Client: The target is the Clostridium flagellar protein FlgN: MNNKLNDILIKEKQAIGEVLNLLEQQYNLIVKDDALGLESIISNIEKSNKEIAIVEMERRKITKGRSMKEVIDEYKDKELEKNYDDCIMLLEETKMQKDSNSILLKQALNYTNAMINMLKPQDKGAINTYNSYGKIRR

The starting nanobody, numbered sequentially, is: QVQLVESGGGLVQAGGSLRLSCAASGSTSSIKAMGWYRQAPGKQRDFLAVIRSYDIINYADSVKGRFTISRDNAKNTAYLQMNSLKVEDTAVYYCAASHRHSDDFDYWGQGTQVTVSS

Predicted complex (target, then binder):
């Protein structure tokens, strides 16, 4: 039981790590202003997020609605506790990278919108902003 | 800057084992990934293994089950245990390191020769 749960947590840790890997690549693509790369990486990020969801569903089947704190307390397994803590820390790092990307991308879009406004005849409602994170309204 | 020094290479008979070490020095406090690559003469450099923060490890399919990557954070040293060596494993083995989780490695060692004789 706890060996199977540890294997699932290791899978989850690896899946979160892949999302972090792709977000670091996305950061570089934003810095380089690589529009084609930014468009193409969205599907990879979406696929990696779906993998996390699949692994979390698998984990919840094993834990049967109990919290991970309850399960760790029951098994008293230090390896299980470490793997879960690693997942939490890795999720926090992933969130920090996602937030950094969002800020950087917003800055890049603001610059692009300023350039477009310079080149077009004025029209306050004409510009819709869009980025590789999906739907963004101005 | 980070310097990487590989050691543990040499001559070994097929079926044998070697353990490579990669000692990092300099600005090591934010190294998030250390990895191993190899390059045979006339070939491109091939990925073998990487160990990242939180012990996230990946292997190339060609070495999975035979090679094991590990690290000692106190010594800023990564290790590659190579078992069941084949003649095709003959190459220069390079250590790499990154301040990022991704495999975009910033630092490379000089390499250590591994020669597997039949």

How does it sit?

Consultant: It lies against FlgN's helices. Its CDR2 reaches target K13, Q14 and the stretch from K82 to E93, its CDR3 covers G17 to E24, and K32 in CDR1 forms a salt bridge with target E93. All structures and outcomes here are computed, not measured.

Client: The first candidate is H101A + D103R. Binder H101 contacts target G17, L20, N21 and E24, while D103 grazes N21. How does it fare?

Consultant: Far worse, by prediction, with no reliable pose. Losing the histidine ring may cost packing, but neither mutation is isolated.

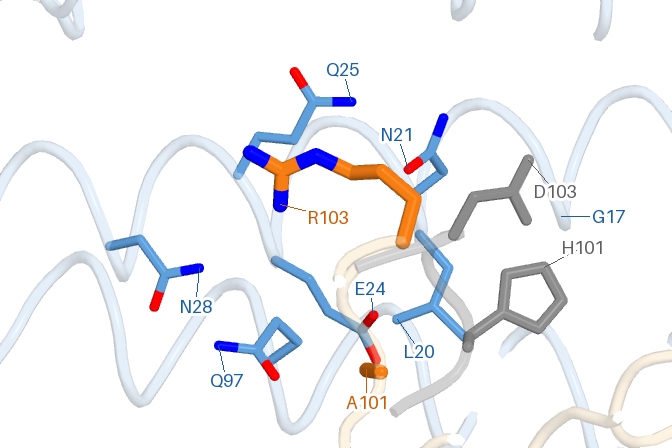
H101A + D103R on the earlier pose near target G17, L20, N21 and E24, with old side chains gray, new ones orange and target residues blue. Each close-up shows one of several predicted models, with close polar atoms joined by dashes; the text counts only contacts that most of the models share.

Client: Binder Y54 hydrogen-bonds to target K13 and E93 and rests against D86, M89, L90 and E93. Does Y54T reduce binding?

Consultant: Yes, predicted binding falls sharply, and no convincing placement emerges. This arrangement probably relies on the ring's broad contact.

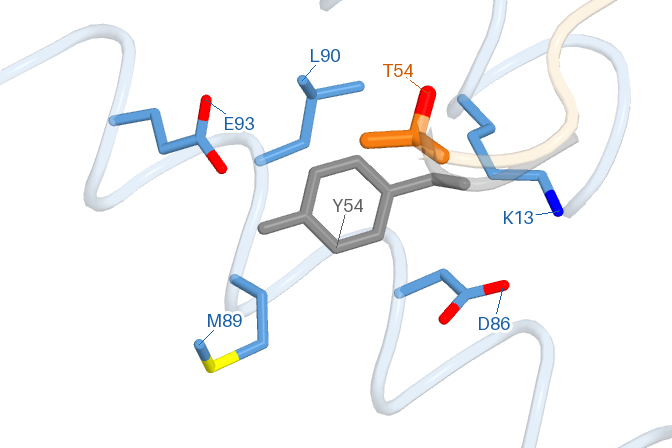
Y54T on the earlier pose, beside target K13, D86, M89, L90 and E93.

Client: Binder S102 touches target N21 and hydrogen-bonds to E24. Can I order S102D without worrying about binding?

Consultant: No, binding is expected to drop. Aspartate sits close to E24, likely repelling it, and binder H101 loses its contacts with G17 and packing on N21.

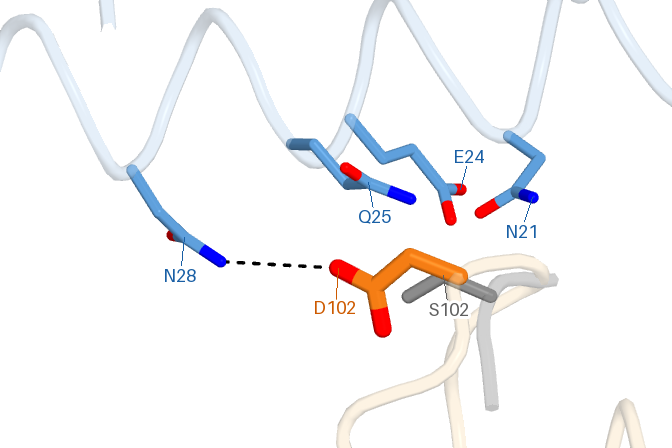
S102D near target N21 and E24.

Client: Back at the tyrosine beside target L90 and the aspartate grazing N21, does Y54T + D103R bind more or less avidly?

Consultant: More avidly, the predictions suggest, making it the best design so far. The pose shifts: binder R103 and R52 both form salt bridges with target E24, while K32 loses its bridge to E93. T54 keeps the backbone hydrogen bond to K13 and touches D86 and L90. Since Y54T alone fares badly, the arginine probably supports an arrangement that suits threonine.

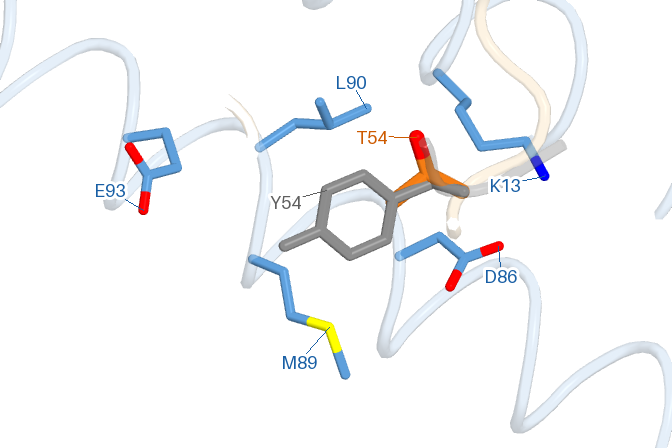
Y54T beside target K13, D86, M89, L90 and E93.

Client: Binder R52 now lies against target L20 and pairs with E24, while T54 contacts K13, D86 and L90. Would R52Y + T54S be worth keeping?

Consultant: No, modelled binding declines steeply. The nanobody sits differently, with Y52 on target M89 and S54 hydrogen-bonded to E93. The lost salt bridge may matter, though either mutation could be responsible.

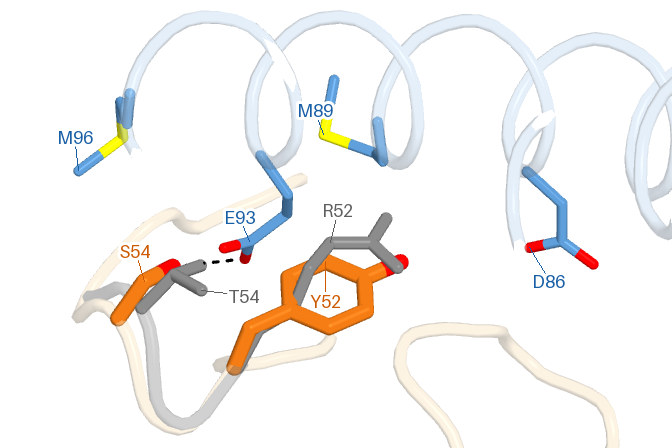
R52Y + T54S near target D86, M89 and E93, with the old binder laid onto the new pose.

Client: Binder S102 now only brushes target E24, E93 and Q97. Say whether S102K raises binding.

Consultant: It doesn't; the prediction is much weaker. Lysine hydrogen-bonds to Q97 without pairing with either glutamate. The contacts don't explain so large a loss.

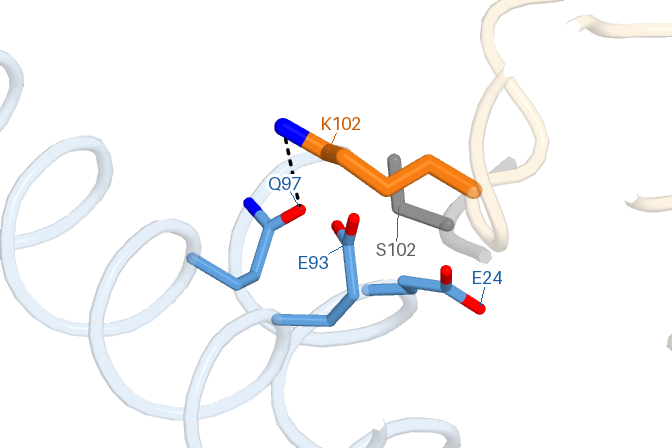
S102K among target E24, E93 and Q97.

Client: How does R52K, at the arginine on target L20 and E24, compare with the best design so far?

Consultant: It is predicted to fare far worse. Lysine hardly reaches either residue, so charge alone seems insufficient without arginine's length and broad, hydrogen-bonding tip.

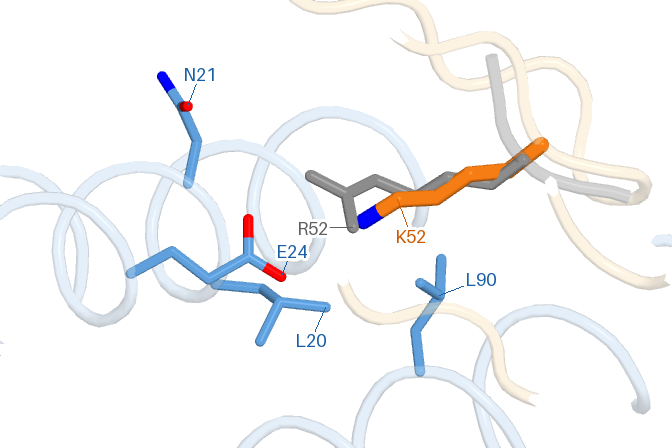
R52K near target L20 and E24.

Client: In the shifted pose, binder H101 rests on target M89 and E93. Does H101R reduce binding?

Consultant: No, it increases computed binding, and we carry it forward. R101 lies against M89. Positive charge may suit the nearby acidic residues, but no new salt bridge appears to account for the gain.

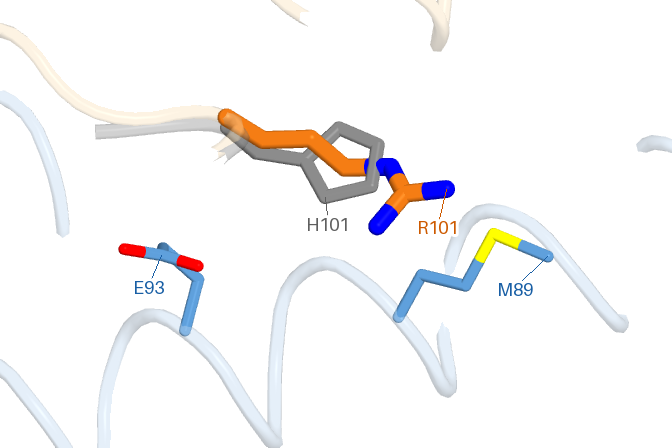
H101R beside target M89 and E93.

Client: Binder T54 still contacts target K13, D86 and L90, and I57 has no lasting contact. Can I safely order T54Y + I57E?

Consultant: No, expect much weaker binding. Tyrosine covers D86, M89 and L90 but lacks the K13 hydrogen bond, and E57 just skims Q14. Binder R100 loses its salt bridge to E93, and R101 leaves M89. The ring may disturb CDR3's seating, though the glutamate could contribute too.

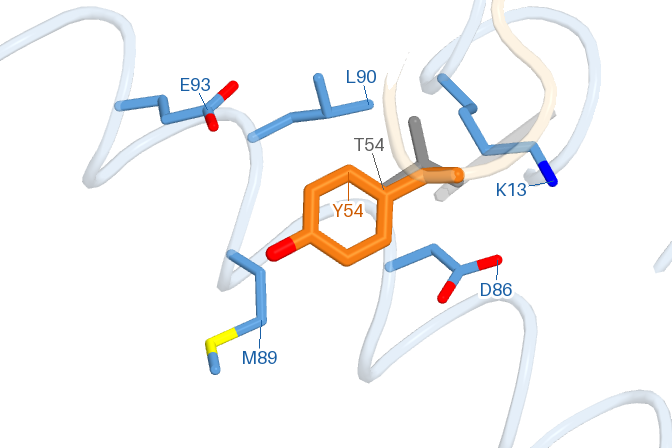
T54Y beside target K13, D86, M89, L90 and E93.

Client: Binder R103 hydrogen-bonds to target N21's backbone and pairs with E24. After R103A, is binding more or less avid?

Consultant: Much less avid in the model, which finds no dependable pose. Alanine offers neither charge nor reach, suggesting that this arginine is an anchor.

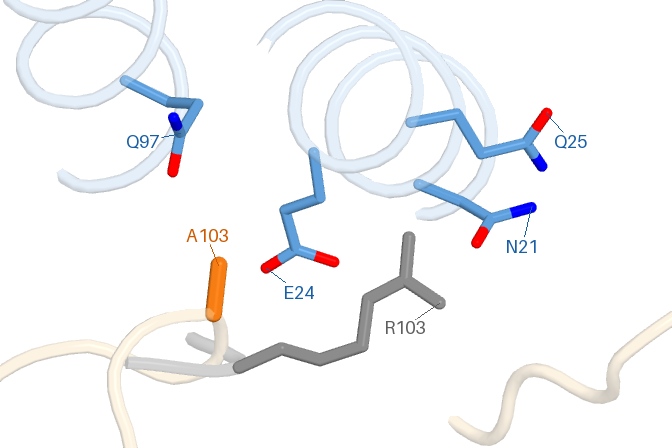
R103A on the earlier pose, near target N21 and E24.

Client: Binder I56 leans on target K13 and Q14. Would I56V be worth adopting?

Consultant: Not especially; predicted binding barely changes, so isoleucine stays. The shorter valine keeps K13 and loses Q14, a contact that apparently adds little.

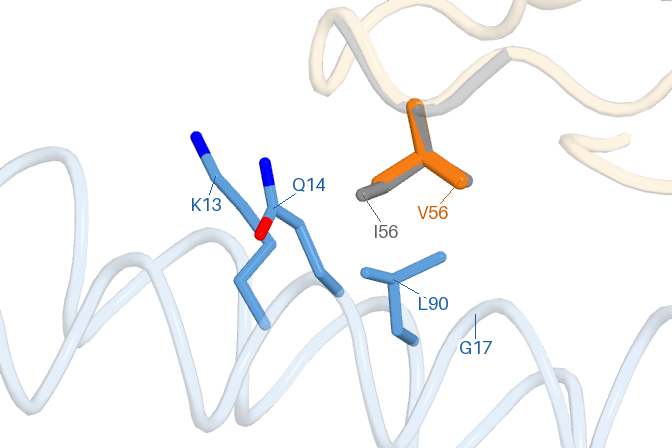
I56V near target K13 and Q14.

Client: Binder R100 lies against target E93 and M96, with a salt bridge to E93. Say whether R100F raises binding.

Consultant: It doesn't; it lowers the estimate greatly. Phenylalanine keeps M96 but cannot pair with E93, and neighboring CDR3 contacts go too. Some new contacts form, including binder T54 on target M89, but they seem not to compensate.

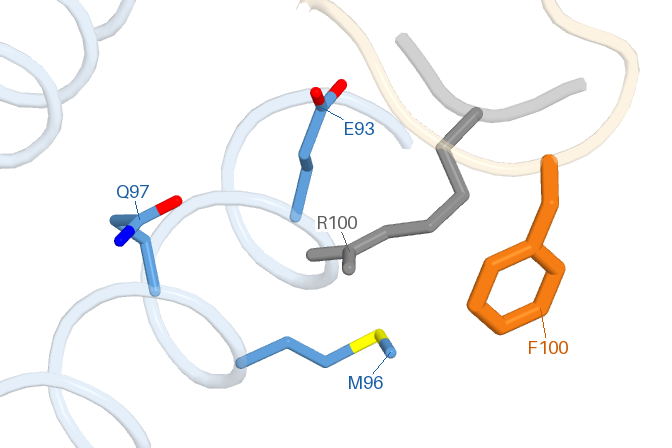
R100F near target E93, M96 and Q97.

Client: How does R52L fare, replacing the arginine that meets target L20 and E24?

Consultant: Worse, according to the prediction. The pose changes, putting leucine on target M89. A purely hydrophobic side chain presumably cannot stand in for the E24 salt bridge.

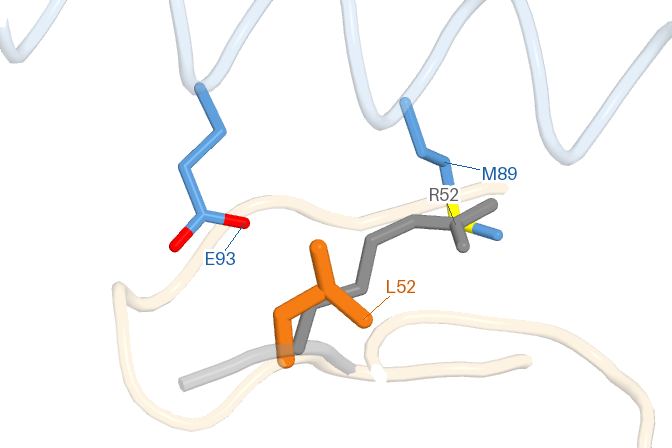
R52L near target M89 and E93, with the old binder laid onto the new pose.

Client: Binder S98, in CDR3, has no consistent target contact. Does S98G reduce binding?

Consultant: No, predicted binding rises, and this becomes the best design so far. Glycine makes no steady contact either. Its backbone freedom might help the loop settle, but that is conjecture.

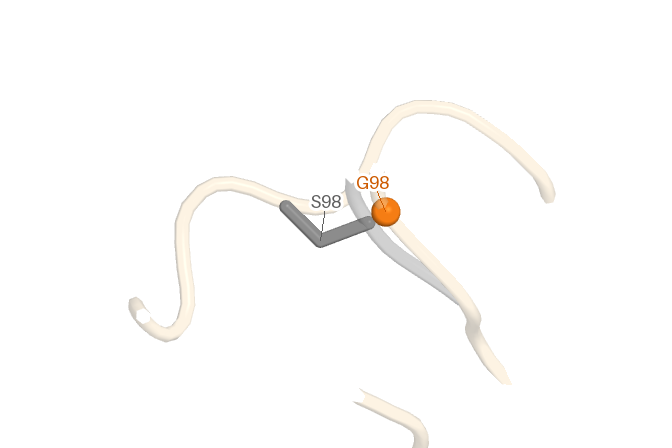
S98G, with no target residue close enough to draw.

Client: Binder N58 rests against target N21. Can I order N58D without losing binding?

Consultant: No, a large drop is predicted, with no trustworthy pose. The shape is similar, so the new negative charge is the likely cause, perhaps repelled by target E18 and E24.

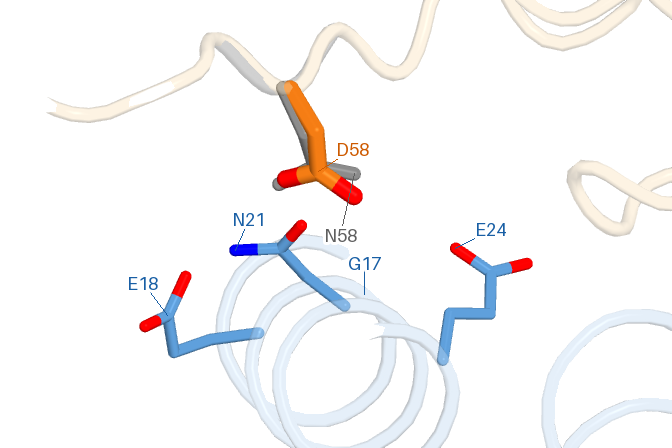
N58D on the earlier pose, near target E18, N21 and E24.

Client: Which design is best overall?

Consultant: The one with Y54T + S98G + H101R + D103R, predicted to bind far better than the start, with a confidently modelled interface: QVQLVESGGGLVQAGGSLRLSCAASGSTSSIKAMGWYRQAPGKQRDFLAVIRSTDIINYADSVKGRFTISRDNAKNTAYLQMNSLKVEDTAVYYCAAGHRRSRDFDYWGQGTQVTVSS

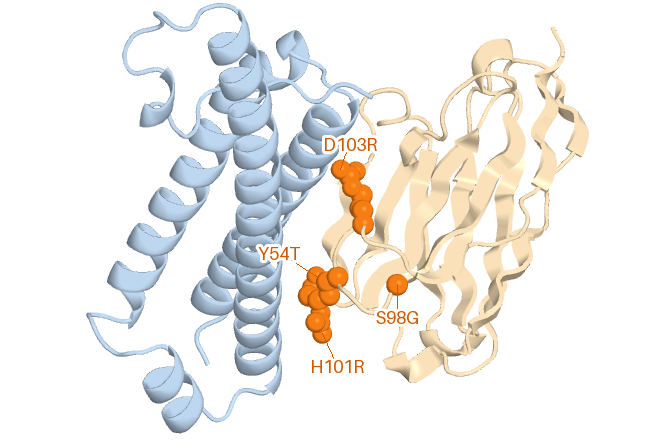
The final complex, with the target pale blue, the binder pale orange and side chains that differ from the start as orange spheres.

Client: What does this target want from a binder?

Consultant: The predictions favor arginines at its two glutamates: binder R52 and R103 on target E24, and R100 on E93, with R101 lying against M89 and E93. They also favor threonine at binder 54 when accompanied by R103, neutral asparagine at 58, small serine at 102 and glycine at 98. Position 56 takes isoleucine or valine.

They argue against aspartate at 58 or 102, and against trading the salt-bridging arginines for uncharged residues. Positive charge is no cure-all, since lysine fares badly at both 52 and 102. Context matters too: Y54T hurts alone, yet belongs to the best predicted design.